# Redesigning a minibinder against the arsenical resistance operon repressor

The target was the arsenical resistance operon repressor.

Target sequence: MREPLNATSAIEMAARFKALADPVRLQLLSSVASHAGGEACVCDISARVEVSQPTISHHLKVLRDAGLLTSQRRASWVYYAVVPAALNALSTLLSVQADTAPTAGAPA

Starting minibinder: SQERRRRIRTLRKAFRLLRRLRRMMREGKAKGLGSEETRAANAAKYRELKAAVRAARRNRSLDAAKQALVSLRWLRTAVKEANGIPADEDDDD

Predicted complex (target, then binder):
């Protein structure tokens, strides 16, 4: 049994979903998450995404501002990393848990 | 075939850009432009991307060649920054 979201958590969670409501941002998040350690430089993240460099940078900033990514400049390169706690929170919210709900007479 | 011609053309662009990047990095180093940390990071990425271009050629993969070329263009941006060159001077595409 899980507690319902409070108002503060709902605001934060809604902002994260709004940041994910874009096909390019979903591709970029998925790309970062698929790299070893859940981090990569912008050049590796964007290799399969056919948009301009400023557009890539803008989308990554939107994801970072929503708390889904962190970034670190290493020399002339910017590396992005997924935030596991943020991704786990989204996954948990979307996951329908059947472990507390009796389903008497459920189909075979 | 058309995909083979696109692959060869993409690989030519990628190898040409690799040669240009090596020249730019050598010139910047000789002039002391950028920090040593920045130059080392760019050199490491250069070696990684060169290996990726060679693998794309060996595997005859248009997608891998395209991906490597995109990454090389990001390296070009980084090398121009290290050398103090405005990013909008790019004309080699």
């Amino acid at each position: 049994m899980r507690e319902p979201l409070n108002a503060t958590s709902a605001i934060e969670m809604a902002a994260r979903f709004k940041a994910l409501a874009d096909p390019v941002r979903l591709q970029l998040l998925s790309s970062v998450a698929s790299h070893a350690g859940g981090e990569a430089c912008v050049c590796d993240i964007s290799a399969r995404v056919e948009v301009s460099q400023p557009t890539i940078s803008h989308h990554l900033k939107v994801l970072r501002d929503a708390g889904l990514l962190t970034s670190q400049r290493r020399a002339s390169w910017v590396y992005y990393a997924v935030v596991p706690a943020a991704l786990n929170a989204l996954s948990t919210l979307l996951s329908v848990q059947a472990d507390t709900a009796p389903t008497a007479g459920a189909p075979a | 075939s058309q995909e083979r011609r696109r692959r060869i053309r993409t690989l030519r662009k990628a190898f040409r850009l690799l040669r240009r990047l090596r020249r730019m990095m050598r010139e910047g180093k000789a002039k002391g432009l950028g920090s040593e940390e920045t130059r080392a990071a760019n050199a490491a990425k250069y070696r990684e991307l060169k290996a990726a271009v060679r693998a794309a050629r060996r595997n005859r993969s248009l997608d891998a060649a395209k991906q490597a070329l995109v990454s090389l263009r990001w390296l070009r941006t980084a090398v121009k920054e290290a050398n103090g060159i405005p990013a909008d001077e790019d004309d080699d595409d």

All structures and changes in binding described here were predicted, not measured.

## Step 1

The starting design, the first baseline, received glutamate in place of Asn42, methionine in place of Glu48, glycine in place of Ser71 and tyrosine in place of Leu75. On the target, Asn42 had hydrogen-bonded to Ser76 and Trp77, Glu48 lay near the like-charged Asp44, Ser71 bonded to the Cys43 backbone, and Leu75 touched Trp77.

The variant was predicted to be much the weaker binder. It had no reliable pose, perhaps because several hydrogen bonds were disturbed at once.

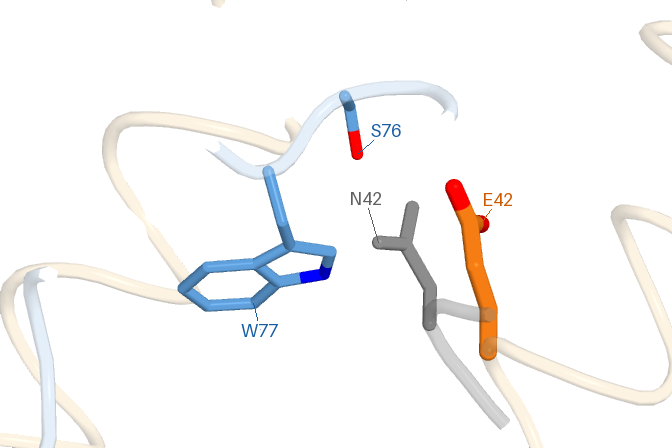
Glutamate (new, orange) in place of Asn42 (old, gray), overlaid on the baseline pose beside target Ser76 and Trp77 (blue). Throughout, dashed lines are the polar contacts of just the one model drawn; a bond that most other predictions lack is treated as absent in the text.

## Step 2

Alanine went in place of Asn42, the partner of target Ser76 and Trp77, and serine in place of Arg73, which shared a backbone hydrogen bond with target Gln53.

In the model, this looked like a large setback, with no trustworthy placement. Alanine cannot make asparagine's side-chain hydrogen bonds, a plausible but unisolated cause.

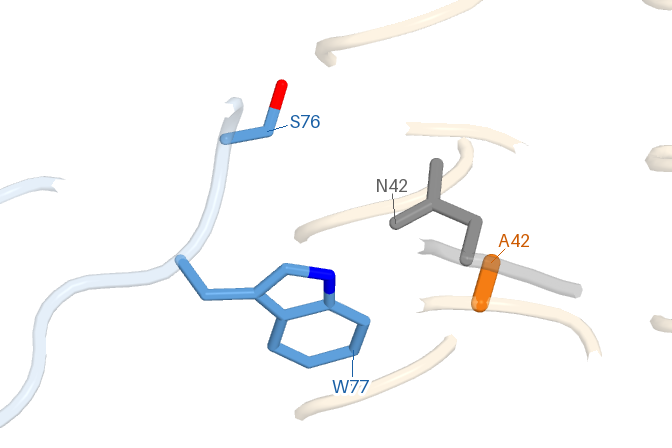
Alanine in place of Asn42, with target Ser76 and Trp77.

## Step 3

Aspartate went in place of Thr38, a helix 2 residue that only grazed the target's loop at Ala75 and Ser76.

This change was predicted to enhance affinity, and it joined the baseline. Asp38 rested against target Ser76 and hydrogen-bonded to its backbone. A short carboxylate suits an exposed backbone amide, which probably explained the gain.

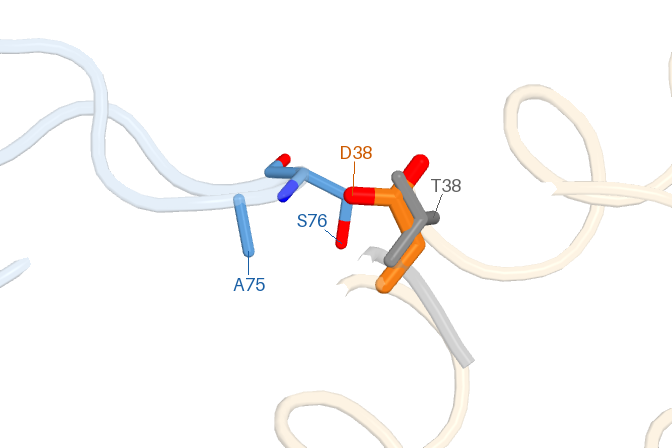
Aspartate in place of Thr38, with target Ala75 and Ser76.

## Step 4

Tryptophan went in place of Gln67, which lay in helix 3 against target Ala47 and Arg48 and hydrogen-bonded to the latter.

With it introduced, predicted binding weakened. Trp67 touched the same two residues without the hydrogen bond, so its bulk apparently bought nothing to offset that loss.

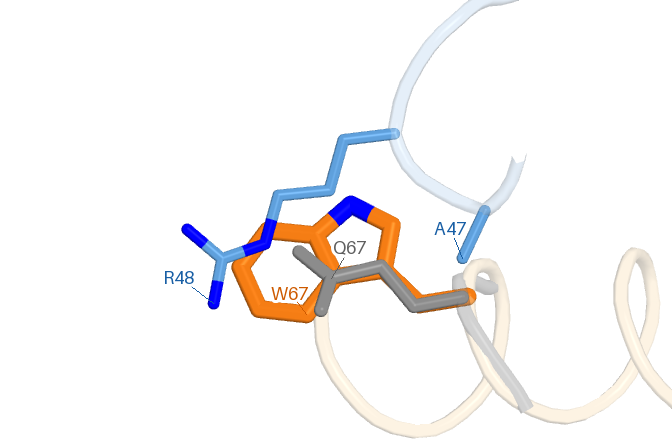
Tryptophan in place of Gln67, with target Ala47 and Arg48.

## Step 5

Valine went in place of Ala41, which brushed target Ala75 and Trp77, and tyrosine in place of Thr77, which hydrogen-bonded to target Gln53.

Built from the baseline, this variant was computed to be far weaker. Its pose was uncertain; either larger side chain may have crowded the interface.

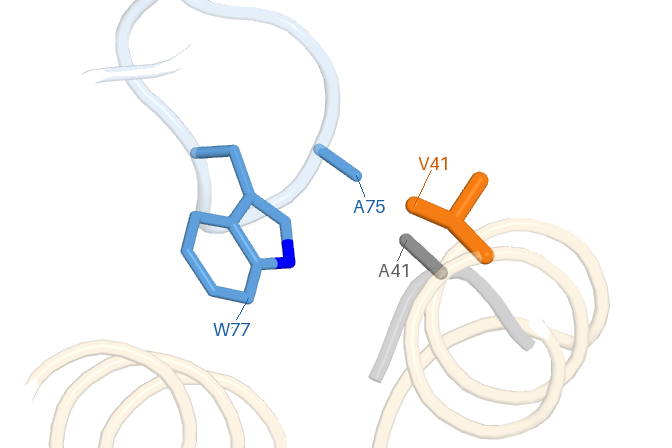
Valine in place of Ala41, with target Ala75 and Trp77.

## Step 6

Threonine went in place of Val70, which touched target Ala47, and valine in place of Ser71, which hydrogen-bonded to the target's Cys43 backbone.

The modelled pair looked like an improvement and became the baseline. Thr70 kept the Ala47 contact, while Val71 nestled against both Cys43 and Ala47. This nonpolar patch on a target helix may reward compact packing more than a hydrogen bond, though the two changes were not separated.

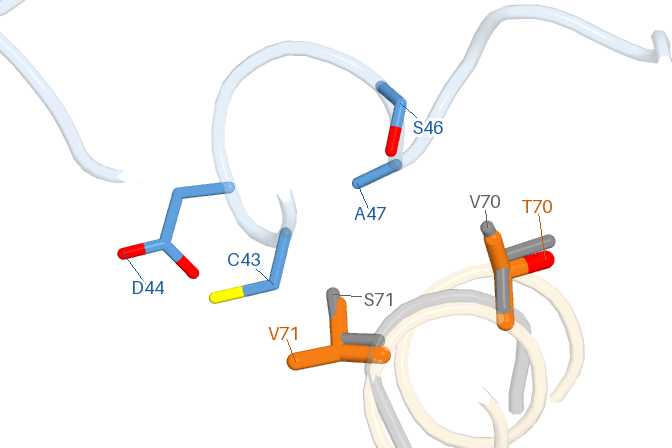
Threonine in place of Val70 and valine in place of Ser71, with target Cys43, Asp44, Ser46 and Ala47.

## Step 7

Phenylalanine went in place of Asn42, then hydrogen-bonded to target Trp77, and asparagine in place of Gln67, which lay against target Ala47 and Arg48.

The changes were predicted to reduce affinity sharply. Phe42 leaned on target Ser76 and Trp77 without a hydrogen bond, and Asn67 kept the old neighbors. Binder Thr70 reached target Ser46, but binder Trp74 lost touch with target Trp77, suggesting that the new ring had disturbed the packing.

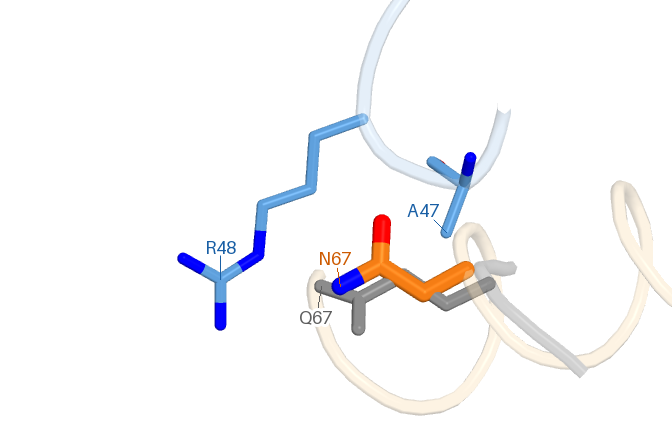
Asparagine in place of Gln67, with target Ala47 and Arg48.

## Step 8

The binder took glutamate in place of Asp38, serine in place of Ala41, phenylalanine in place of Leu75 and leucine in place of Glu81. On the target, Asp38 had bonded to Ser76, Ala41 skimmed Ala75 and Trp77, Leu75 touched Trp77, and Glu81 grazed Arg73.

With these introduced, computed binding fell steeply. Glu38 met Ala75 instead of Ser76, and Phe75 stayed on Trp77, while Ser41 and Leu81 made no lasting contact. Binder Glu37 lost target Ala75, and binder Asn42 and Lys45 lost target Trp77. Glutamate may have been too long for the loop, loosening helix 2.

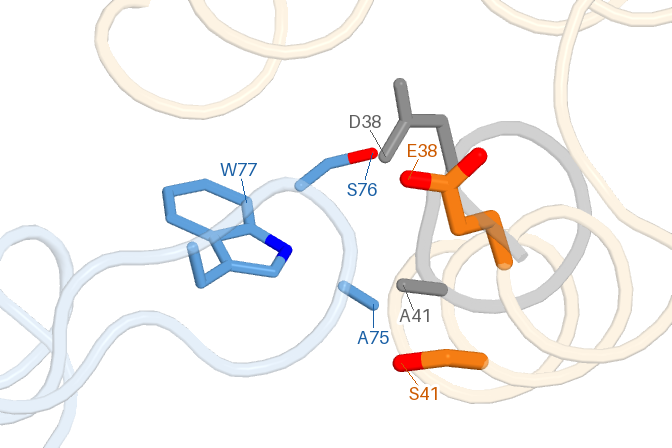
Glutamate in place of Asp38 and serine in place of Ala41, with target Ala75, Ser76 and Trp77.

## Step 9

Tyrosine went in place of Thr70, which rested on target Ala47.

The resulting variant was predicted to bind far more weakly than the baseline. Tyr70 touched target Ser46 and Ala47 and hydrogen-bonded to the Val51 backbone, but binder Gln67 lost Ala47. The ring may have wedged the helix outward, costing more than its added contacts returned.

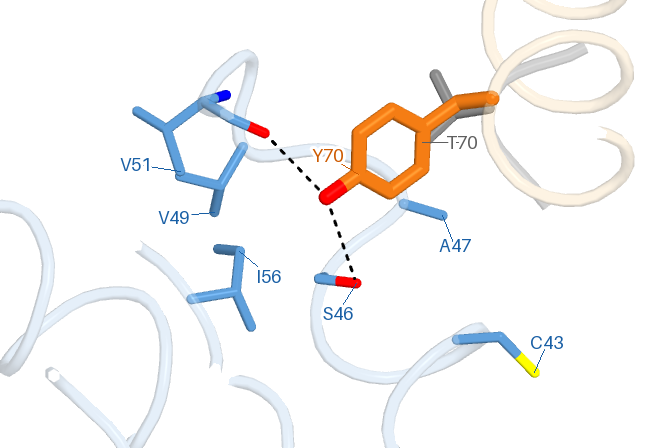
Tyrosine in place of Thr70, with target Cys43, Ser46, Ala47, Val49, Val51 and Ile56.

## Step 10

Asparagine went in place of Trp74, which lay among target Val42, Cys43, Gln53, Ile56 and Trp77 and hydrogen-bonded to Ser46.

The prediction looked like a major retreat, with no dependable pose. A small polar side chain presumably could not fill this largely hydrophobic site as the indole had.

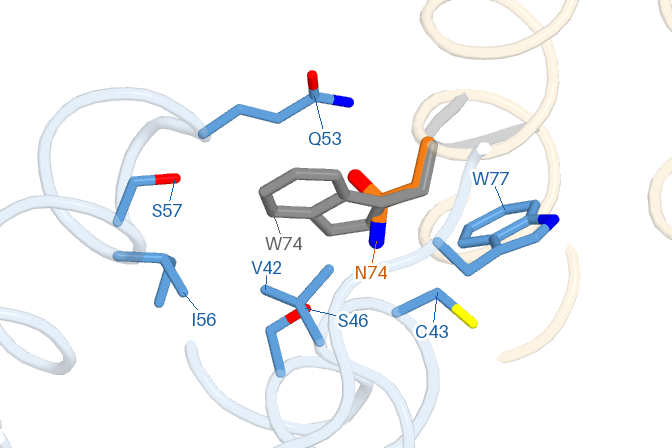
Asparagine in place of Trp74, overlaid on the baseline pose with target Val42, Cys43, Ser46, Gln53, Ile56, Ser57 and Trp77.

## Step 11

Methionine went in place of Asp38, the partner of target Ser76, and leucine in place of Val71, which sat on target Cys43 and Ala47.

The pair was predicted to reduce affinity greatly, and the binder found no convincing position. Methionine lacks the carboxylate and leucine needs more room; either could have been responsible.

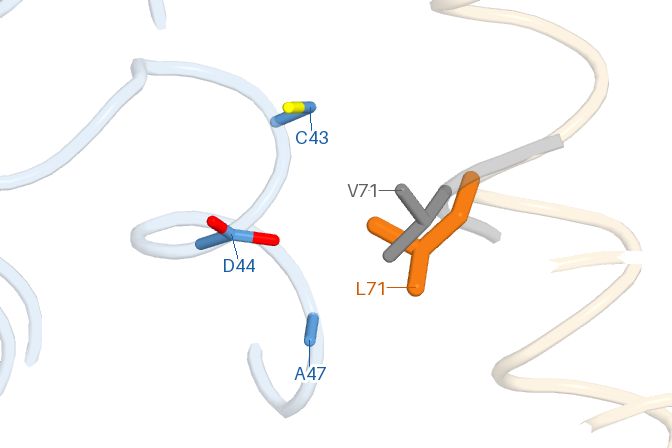
Leucine in place of Val71, with target Cys43, Asp44 and Ala47.

## Step 12

This step put aspartate in place of Glu37, isoleucine in place of Glu48, proline in place of Val71 and phenylalanine in place of Leu75. On the target, the old residues had respectively neighbored Ala75, Asp44, the Cys43–Ala47 patch and Trp77.

Once they were introduced, modelled binding was severely weakened and the pose unresolved. Proline, which tends to break helices, was one suspect among the four.

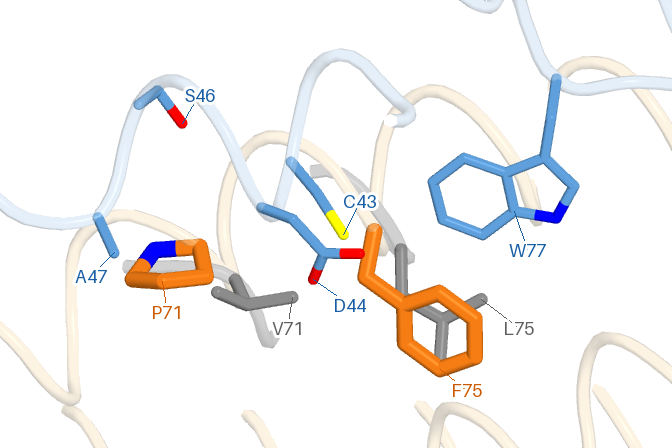
Proline in place of Val71 and phenylalanine in place of Leu75, with target Cys43, Asp44, Ser46, Ala47 and Trp77.

## Step 13

The binder took glutamate in place of Arg4, alanine in place of Gln67, serine in place of Ala78 and leucine in place of Ala82. Gln67 had touched target Ala47 and Arg48, and Ala78 target Trp77; the other two had no stable contact.

This variant was the stronger predicted binder and became the baseline. Ala67 and Ser78 kept those contacts, Glu4 and Leu82 made none, and binder Asp63 gained a salt bridge to target Arg48. The smaller residue at 67 may have cleared the way, but no single change could be credited.

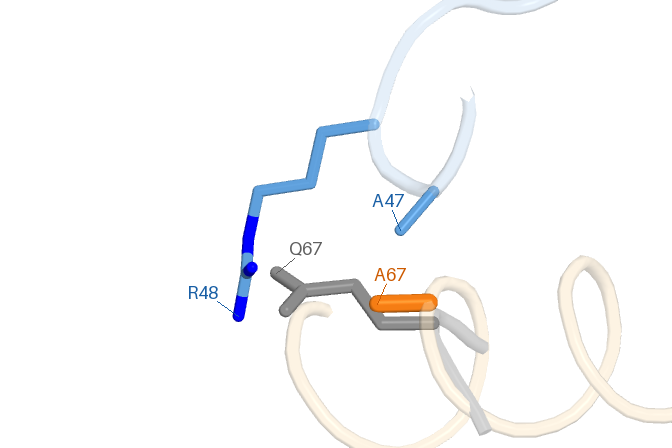
Alanine in place of Gln67, with target Ala47 and Arg48.

## Step 14

Valine went in place of Ala64, which skimmed target Arg48, and leucine in place of Val71, seated on target Cys43 and Ala47.

By the computation, this looked like a heavy loss, without a credible pose. Leu71 had now appeared in two such variants, suggesting tight space there, although it was never tested alone.

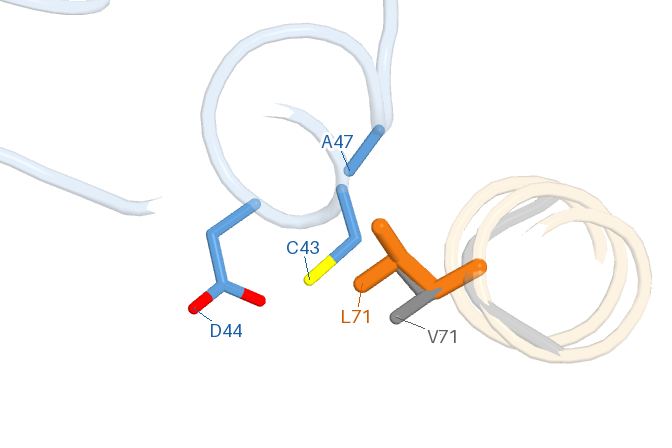
Leucine in place of Val71, overlaid on the baseline pose with target Cys43, Asp44 and Ala47.

## Step 15

Isoleucine went in place of Asp38, bonded to target Ser76, and glutamine in place of Ala67, beside target Ala47 and Arg48.

Together they were predicted to cut affinity substantially. Ile38 touched target Ala75 instead, and binder Lys45 no longer rested on target Cys43 and Trp77. Gln67 kept alanine's neighbors, but the Asp63 salt bridge vanished, supporting the idea that it needed room at 67.

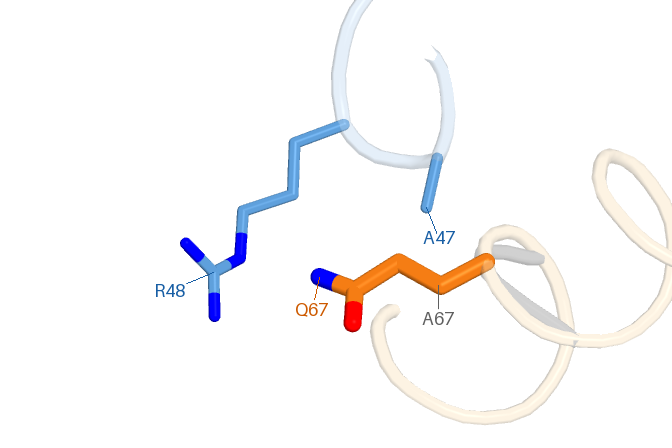
Glutamine in place of Ala67, with target Ala47 and Arg48.

## Step 16

This step put tyrosine in place of Asp38, tryptophan in place of Ala67, isoleucine in place of Thr70 and glutamine in place of Thr77. On the target, Asp38 and Thr77 had hydrogen-bonded to Ser76 and Gln53, Ala67 and Thr70 touched Ala47, and Ala67 also met Arg48.

With these in place, predicted binding was far poorer and no pose was secure. All four side chains had grown, so crowding was plausible.

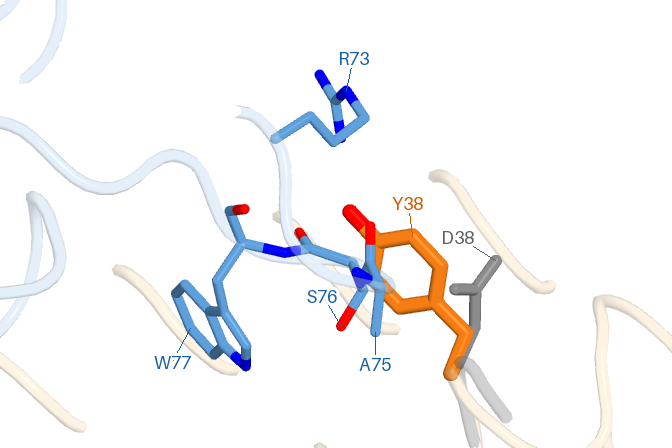
Tyrosine in place of Asp38, overlaid on the baseline pose with target Arg73, Ala75, Ser76 and Trp77.

## Step 17

The binder took isoleucine in place of Ala14, arginine in place of Lys45, alanine in place of Ser78 and glutamine in place of Leu82. Lys45 had lain on target Cys43 and Trp77 and formed a salt bridge with Asp44. Ser78 had touched target Trp77, and the others nothing consistently.

The variant was computed to be much weaker than the baseline. Arg45 kept lysine's contacts and added target Cys41, Ala78 stayed on Trp77, and Ile14 and Gln82 made no steady contact. Binder Glu81 paired with target Arg73, and binder Glu48 left the like-charged Asp44. However, the Asp63 salt bridge and Val71's contact with target Ala47 disappeared, perhaps because the bulkier arginine shifted the binder.

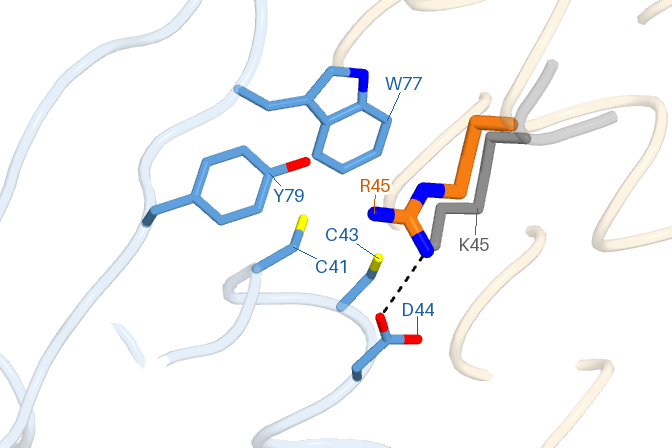
Arginine in place of Lys45, with target Cys41, Cys43, Asp44, Trp77 and Tyr79.

## What the target wants

The best design came from step 13 and carried Glu4, Asp38, Ala67, Thr70, Val71, Ser78 and Leu82. It was predicted to bind far better than the start, with a confidently modelled interface.

Final sequence: SQEERRRIRTLRKAFRLLRRLRRMMREGKAKGLGSEEDRAANAAKYRELKAAVRAARRNRSLDAAKAALTVLRWLRTSVKELNGIPADEDDDD

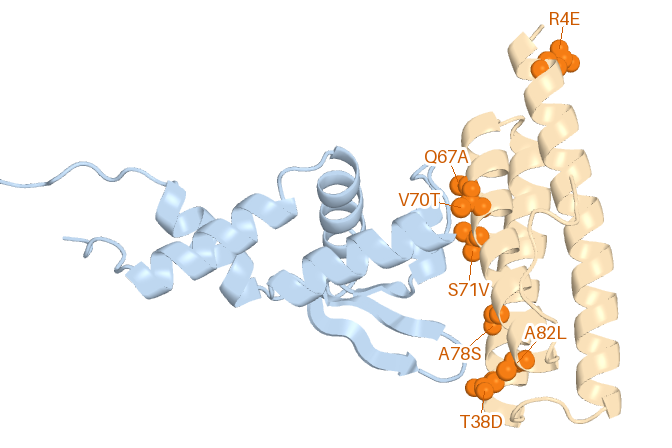
The final complex, with the target pale blue, the binder pale orange and side chains differing from the start as orange spheres.

The predictions favored binder Trp74 as the anchor in the target's hydrophobic site, with compact residues at 67, 70 and 71 around target Ala47. On helix 2, they favored Asp38 against the target's Ser76 backbone, and the best design retained Asn42 bonding to target Ser76 and Trp77 and Lys45 pairing with target Asp44. Binder Leu75 and Ser78 also touched target Trp77, while binder Arg73 and Thr77 bonded to target Gln53. Salt bridges ran from binder Asp63 and Lys66 to target Arg48 and Glu50, respectively.

The predictions most clearly disfavored asparagine at 74 and large aromatics at 67 or 70. Replacing Asp38 or Asn42, or putting leucine or proline at 71, also went with much weaker predicted binding, though always alongside other changes.